# Fitting a nanobody to a bacterial FHA domain-containing protein

The site on this bacterial FHA domain-containing protein poses a mixed chemical problem. One helix presents acidic, neutral polar and greasy side chains close together, with strands and loops around it. A binder must cover the greasy parts while finding partners for the polar groups it takes out of water.

Target sequence: MAHRYKLGKGETCSLLVEEESISPEHAVFIDCGDYLRIEDISKNGTYLVRHSVRRRLTKHVIEPLRNDDVLFFGYMDQAFDVHEIFSQIKAMRLPVGSQRVRCGVHGIIHMENKRCPLCPP

Starting nanobody: QVQLQESGGGLVEAGGSLRLSCLGSGLPSNFKDTGWFRQAPGKEREFVASISNSGSLKNYADSVKGRFTISRDNAKNTVYLQMSSLKPEDTAVYYCAGWDDDGDYVWGQGTQVTVSS

Predicted structure:
């Protein structure tokens, strides 16, 4: 079952954007595992930039997003990279202590709760 | 080397407030997201809050929504967690983390928060 995450300035939203032109419930992101879908539900619109083409999303129409897409909400000048939104959503689901990390010195992938085997104790 | 250093933990009475700080040094530009996680004794580490690099997008766990506020000061390379209306169940070691789009994380050492009833 795909999880839904509301973006907006309202208290019911998981993804909070505190800006006057943003609706209390502005958009819904649908987590499809490997990608996101979006539904615009706003008053002032949601704008998608893909391959340098900007267009307004059709309200209440669900459509797929690509990681290199950029969104603008309402009248904001602030760009919102889809890959960053997706990264935030993934963090909310992540059980910690099981993460693999890369040592900044040696490049060895090791569990987050253990020292890189090549680093001195 | 990237280092995250938490501070501001301590002992506080229920209903009280604390502000945690996470100072990041050497964070590469591709580590755009920063957040707070916590781990109580005998439990798994759980998500608390996160903030995007610009500060425009914030996320909170349901258990802290309305009580905790995440913010950042990019001039100081610092992310803050303002904790209000603290409850004994908020007692945990709080960890700062930064991550990139590939899901690679860097963790701080943690700061203890203890809320007495």
């Amino acid at each position: 079952m795909a999880h839904r995450y509301k973006l907006g300035k309202g208290e019911t939203c998981s993804l909070l954007v505190e800006e006057e032109s943003i609706s209390p419930e502005h958009a819904v992101f649908i987590d499809c595992g490997d990608y996101l879908r979006i539904e615009d539900i706003s008053k002032n619109g949601t704008y998608l930039v893909r391959h340098s083409v900007r267009r307004r999303l059709t309200k209440h129409v669900i459509e797929p997003l690509r990681n290199d897409d950029v969104l603008f909400f309402g009248y904001m000048d602030q760009a919102f990279d889809v890959h960053e939104i997706f990264s935030q959503i993934k963090a909310m689901r992540l059980p910690v202590g099981s993460q693999r990390v890369r040592c900044g010195v040696h490049g060895i992938i090791h569990m987050e709760n253990k020292r890189c085997p090549l680093c001195p104790p | 080397q990237v280092q995250l250093q938490e501070s501001g933990g301590g002992l506080v009475e229920a209903g009280g407030s604390l502000r945690l700080s996470c100072l990041g040094s050497g964070l590469p530009s591709n580590f755009k997201d920063t957040g707070w996680f916590r781990q109580a004794p005998g439990k798994e580490r759980e998500f608390v809050a996160s903030i995007s690099n610009s500060g425009s997008l914030k996320n909170y766990a349901d258990s802290v929504k309305g009580r905790f506020t995440i913010s950042r000061d990019n001039a100081k390379n610092t992310v803050y967690l303002q904790m209000s209306s603290l409850k004994p169940e908020d007692t945990a070691v709080y960890y700062c983390a930064g991550w990139d789009d590939d899901g690679d994380y860097v963790w701080g050492q943690g700061t203890q928060v203890t809320v007495s009833s």

Every structure and binding effect here is computed rather than measured. Residues are numbered sequentially along each chain, not by an antibody scheme. Each design makes swaps in the running best nanobody, and they carry forward only if predicted binding improves.

## CDR2 and CDR3 around the target helix

Problem: Binder L57, in CDR2, rests against target L15, I85 and Q88. Is L to F at position 57 a predicted gain in affinity?

Solution: No, predicted affinity falls. The design has no reliable pose, so it is only an inference that a rigid ring fits poorly in leucine's place.

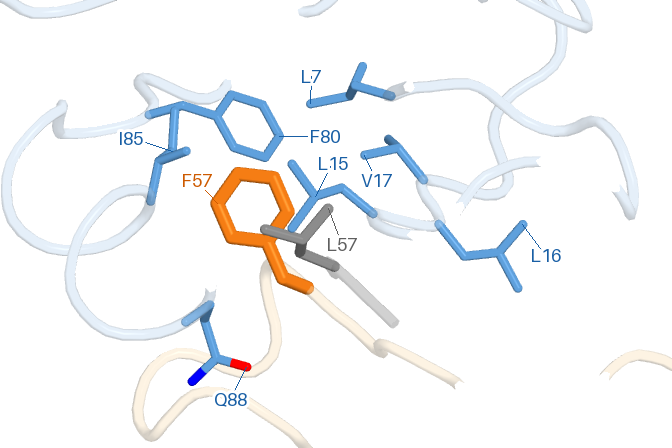
L to F at position 57 near target L15, I85 and Q88, with the old side chain gray, the new one orange and target residues blue. Here and below, any dashes link polar atoms that lie close in one sampled model; the discussion ignores those that don't recur across predictions.

Problem: L to Y at position 57 replaces the same leucine with a hydroxyl-bearing ring. Does this design retain less predicted affinity than the running best?

Solution: Yes, it is predicted to retain less. Its placement is also uncertain, and the hydroxyl apparently fails to offset the bulk.

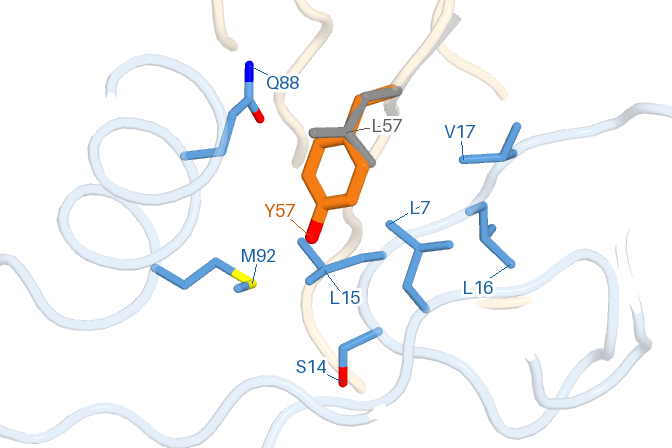
L to Y at position 57, overlaid on the earlier pose, near target L15, L16 and Q88.

Problem: Binder W99, in CDR3, hydrogen-bonds to target S87 and lies against A91. With W to G at position 99, would you expect a stronger or weaker binder?

Solution: Weaker, by prediction, and no dependable pose emerges. Glycine removes the side chain, which probably uncovers the helix and loosens the loop.

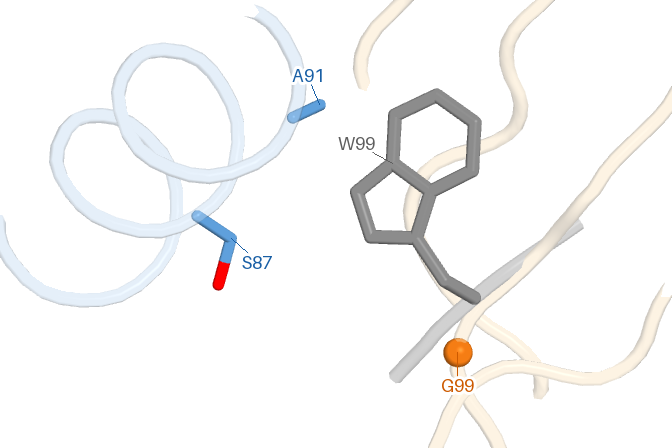
W to G at position 99, beside target S87 and A91.

Problem: Binder Y105 leans on target L94. Where does Y to T at position 105 stand relative to the running best?

Solution: Behind it in predicted binding. The complex cannot be modelled with confidence, but threonine may be too short to cover the leucine.

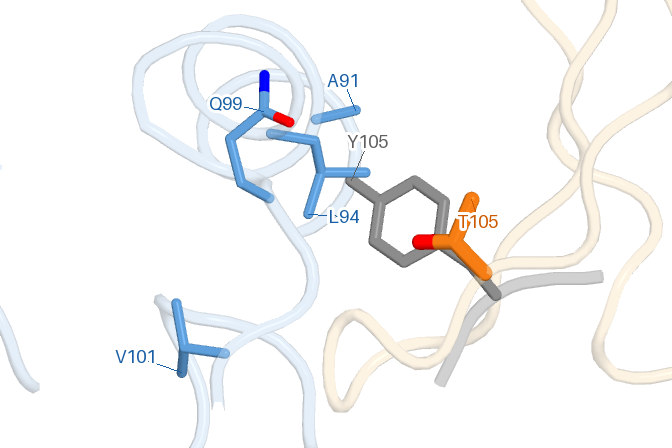
Y to T at position 105, near target A91 and L94.

Problem: Binder S56 touches target F80. Is S to R at position 56 a predicted gain in affinity?

Solution: No, computed affinity is about unchanged, so serine stays. Arginine keeps the contact with target F80 and hydrogen-bonds to the backbone of A79. The cost of ordering a long, charged side chain may cancel that gain.

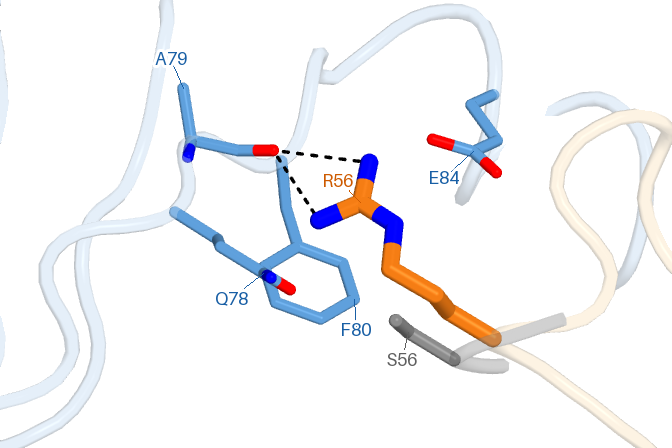
S to R at position 56, near target A79 and F80.

Problem: Binder S54 grazes target Q78, while binder W99 meets target S87 and A91. Do S to A at position 54 and W to Y at position 99 leave less predicted affinity?

Solution: Yes, predicted affinity drops, with no trustworthy pose. Losing the tryptophan is a plausible cause, but the two swaps cannot be separated.

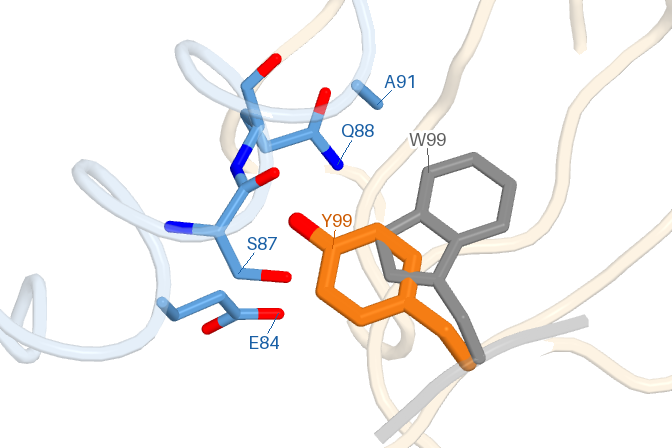
W to Y at position 99, overlaid on the earlier pose, near target S87 and A91.

## Around target E84 and Q88

Problem: Binder D33, in CDR1, hydrogen-bonds to target S87 and Q88 and sits near E84. With D to N at position 33, would you expect stronger or weaker binding?

Solution: Much stronger, by prediction, and this becomes the running best. Asparagine keeps the hydrogen bonds and lies against target Q88. It has nearly the same shape without the charge, so relief of repulsion from target E84 is the likely reason. Elsewhere, binder D104 gains a salt bridge to target K114, while binder W99 loses its bond to target S87.

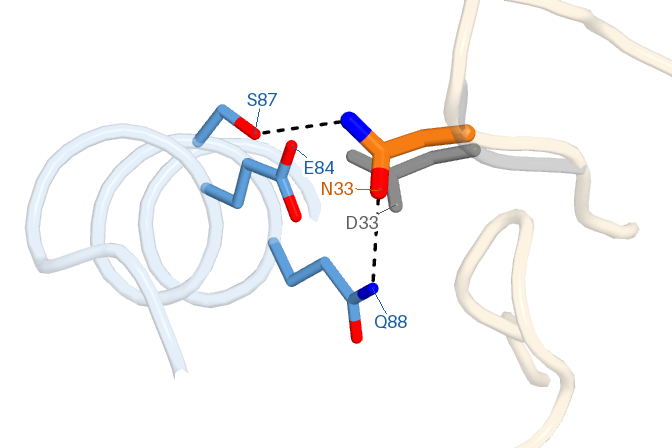
D to N at position 33, beside target E84, S87 and Q88.

Problem: Binder S52, in CDR2, only brushes target Q88. Where does S to F at position 52 stand against the running best?

Solution: Behind it in modelled binding. The ring meets target E84, and binder S56 loses touch with target F80. A greasy ring may deprive the carboxylate of water without offering it a partner.

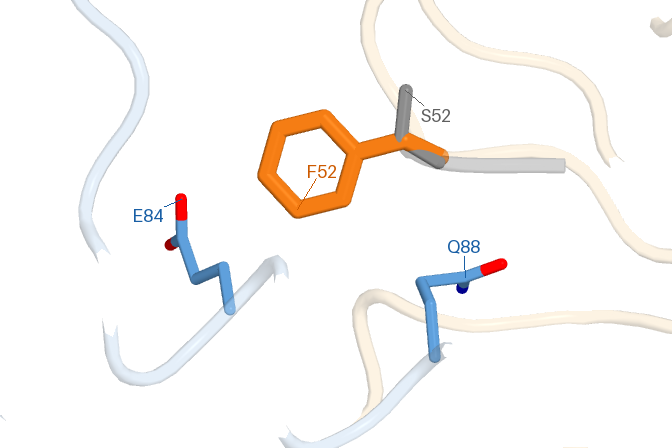
S to F at position 52, beside target E84 and Q88.

Problem: Binder N33 bonds to target S87 and Q88, and the backbone of binder D102 bonds to target K114. Do N to Y at position 33 and D to L at position 102 raise predicted affinity?

Solution: No, predicted affinity falls sharply. The tyrosine presses on target E84, S87 and Q88 without the hydrogen bonds, the leucine hardly reaches target R100, and the pose shifts. Lost polar pairing probably matters, though either swap could be responsible.

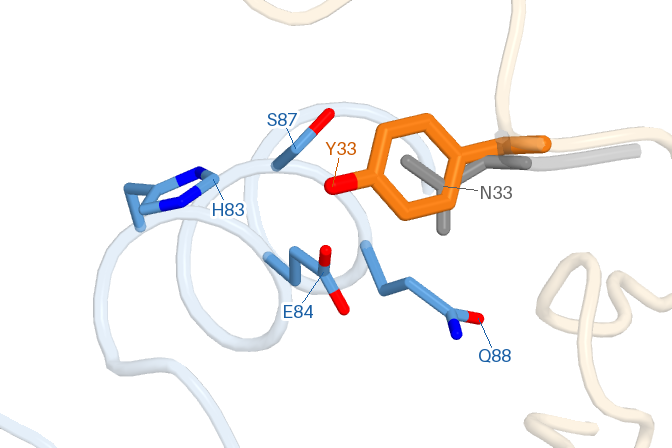
N to Y at position 33, near target E84, S87 and Q88.

Problem: Binder L57 still sits among target L15, I85 and Q88. Does L to W at position 57 leave less predicted affinity?

Solution: Yes, far less is predicted. Tryptophan touches target F80, E84, I85 and Q88 but gives up L15. Since phenylalanine and tyrosine also lose, this spot seems to suit a compact, branched side chain.

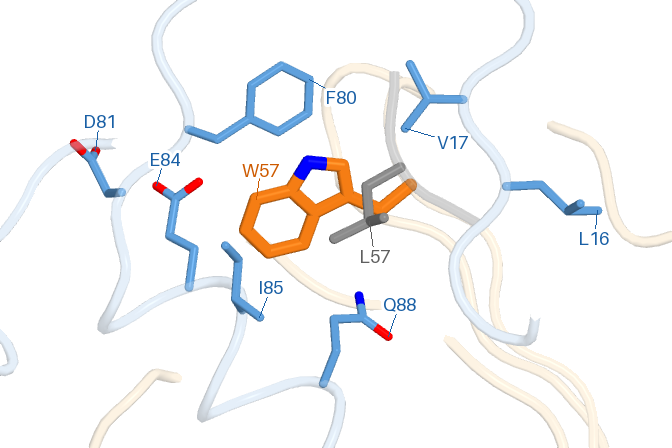
L to W at position 57, near target F80, E84, I85 and Q88.

Problem: Binder S52 and D100 lightly touch target Q88 and S87, respectively. With S to Y at position 52 and D to G at position 100, would you expect stronger or weaker binding?

Solution: Weaker, as computed. Tyrosine lies against target E84, glycine remains marginal, and binder V2 loses target I108 and L118. The echo of phenylalanine suggests that rings suit position 52 poorly, although glycine may contribute.

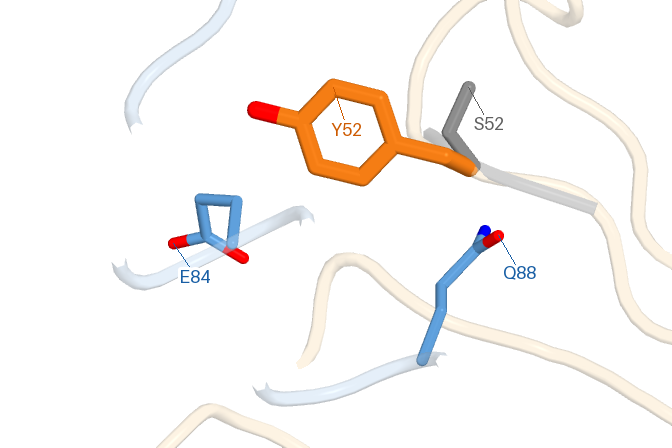
S to Y at position 52, beside target E84 and Q88.

Problem: Binder F31 rests on target P117, and binder S50 hydrogen-bonds to target Q88. Where does a design with F to H at position 31 and S to D at position 50 stand?

Solution: Far behind the running best in predicted binding, with no credible pose. Burying a charge beside target Q88 could be costly, as could weakening the greasy contact with proline.

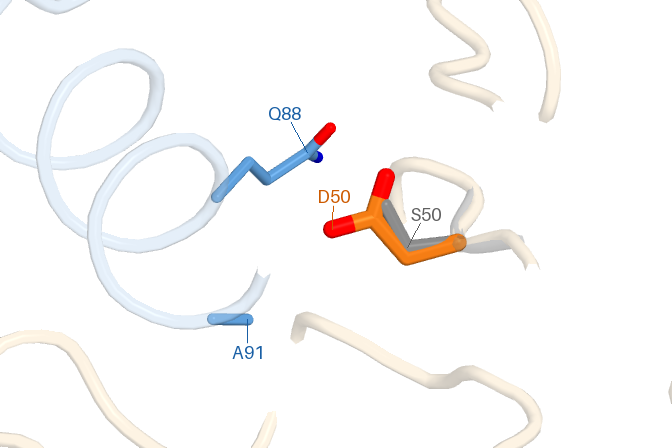
S to D at position 50, overlaid on the earlier pose, near target Q88 and A91.

Problem: Binder S50 bonds to target Q88, and binder W99 covers target A91. Do S to N at position 50 and W to H at position 99 improve predicted affinity?

Solution: No, they greatly reduce predicted affinity and leave the pose unresolved. Asparagine may crowd serine's place while histidine covers less helix, but neither effect is isolated.

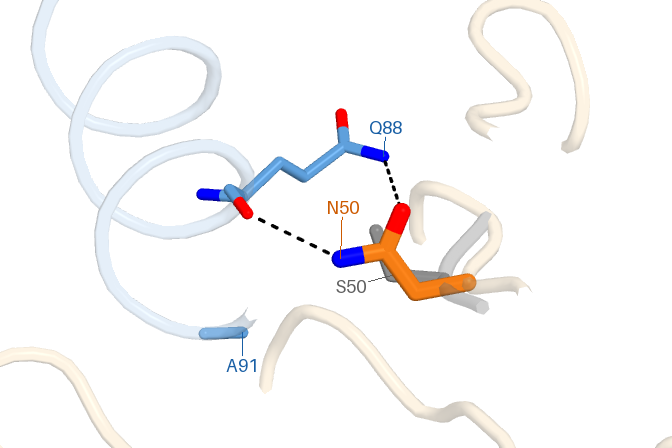
S to N at position 50, near target Q88 and A91.

## The target loop around Q78 and F80

Problem: Binder S56 offers target F80 a small polar side chain. Does S to W at position 56 leave less predicted affinity than the running best?

Solution: No, this design is predicted to hold more and becomes the running best. Tryptophan spreads across target E19, M76, Q78 and F80. Its broad, rigid face probably covers this patch better than serine or arginine can.

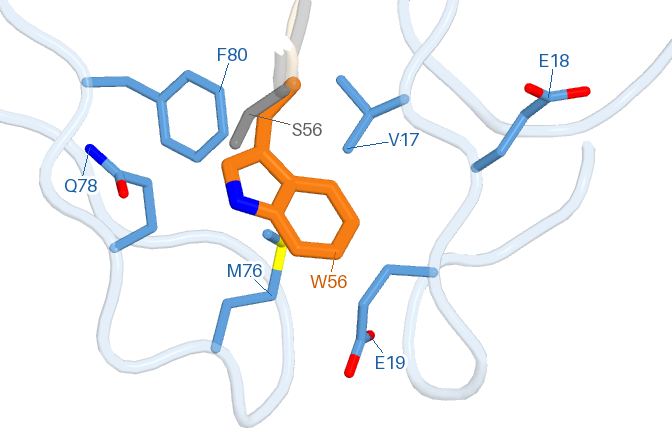
S to W at position 56, among target E19, M76, Q78 and F80.

Problem: Binder S54 skims target Q78. With S to Y at position 54, would you expect a stronger or weaker binder?

Solution: Weaker, in the prediction. Tyrosine also makes only glancing contact with target Q78, and hydrogen bonds appear elsewhere, so the contacts do not explain the loss.

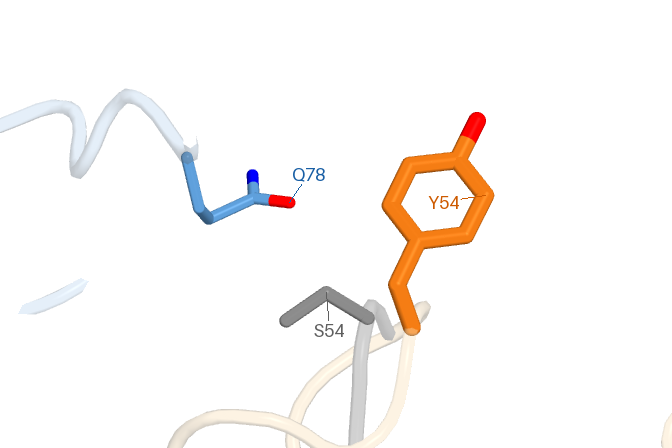
S to Y at position 54, beside target Q78.

Problem: Binder S54 scarcely meets target Q78, while binder D101 touches and hydrogen-bonds to target H83. Where does a design with S to H at position 54 and D to Q at position 101 stand?

Solution: Ahead in predicted binding, so both swaps enter the running best. Histidine settles against target Q78 and F80, and glutamine touches target H83 without the hydrogen bond. Added packing or less negative charge near the acidic helix may help, but neither swap earns the credit alone.

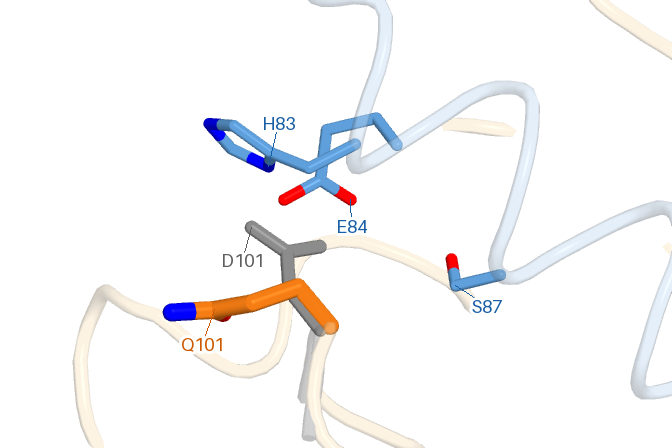
D to Q at position 101, near target H83, E84 and S87.

## The flank around target L94, K114 and P117

Problem: Binder D104, in CDR3, forms a salt bridge with target K114. Is D to H at position 104 a predicted gain in affinity?

Solution: No, modelled affinity is about the same, and aspartate stays. Histidine loses the bridge and just grazes target I109. The bridge may be worth little, or rearranged hydrogen bonds along the helix may compensate.

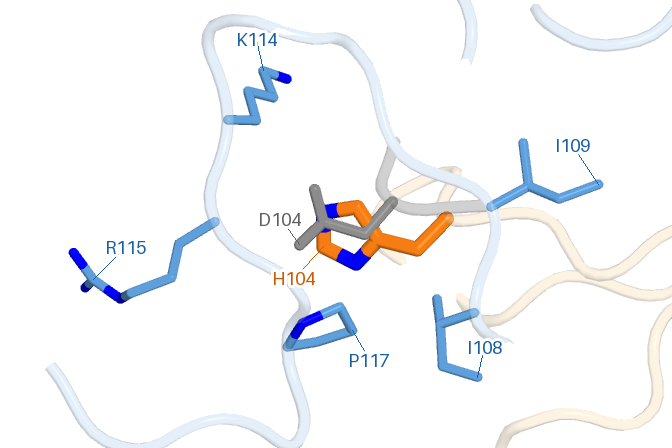
D to H at position 104, near target I109 and K114.

Problem: Binder F31 and Y105 lie against target P117 and L94, respectively. Do F to Y at position 31 and Y to H at position 105 leave less predicted affinity?

Solution: Yes, the design is expected to retain less. Neither new residue holds a stable contact with the target. Lost hydrophobic packing is the likely cause, though each swap's share is unknown.

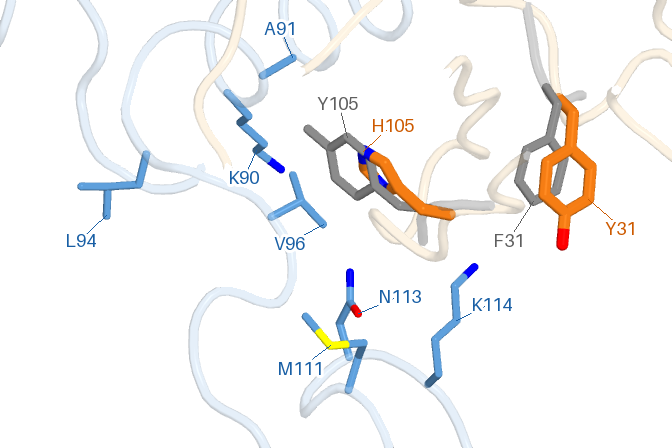
Y to H at position 105 and F to Y at position 31, with target A91, L94 and K114.

## The whole interface

The best design carries D to N at position 33, S to H at position 54, S to W at position 56 and D to Q at position 101. It is predicted to bind far better than the start, with a confidently modelled interface.

Final sequence: QVQLQESGGGLVEAGGSLRLSCLGSGLPSNFKNTGWFRQAPGKEREFVASISNHGWLKNYADSVKGRFTISRDNAKNTVYLQMSSLKPEDTAVYYCAGWDQDGDYVWGQGTQVTVSS

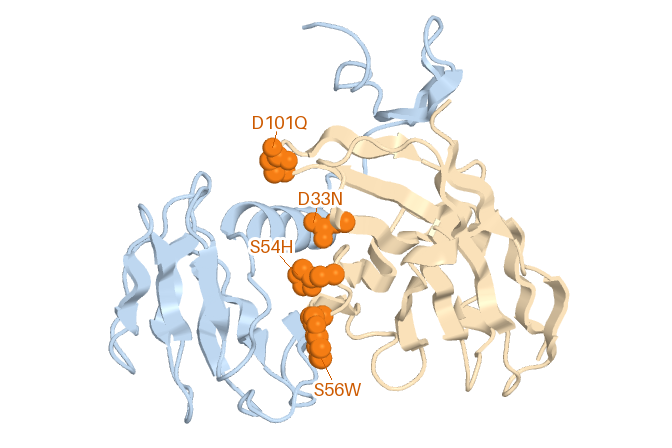
The final complex, with the target pale blue, the binder pale orange and side chains that differ from the start as orange spheres.

Along the target helix, the predictions favor compact, neutral hydrogen-bonding partners. Binder N33, facing target S87 and Q88 beside acidic E84, is the clearest case. Binder S50 also pairs with target Q88, though its replacements come only alongside other swaps.

Around this polar center, the predictions favor hydrophobic side chains matched to the space: leucine at binder position 57 against target L15 and I85, and tryptophan at position 56 across target M76, Q78 and F80. Binder W99 over target A91 and binder Y105 on target L94 are worth keeping. Binder H54 and Q101 are supported only as a pair, and the salt bridge from position 104 appears dispensable.

The predictions argue against negative charge at binder position 33, aromatic rings at 52 or 57, tyrosine at 54, and shrinking the aromatic residues at 99 or 105.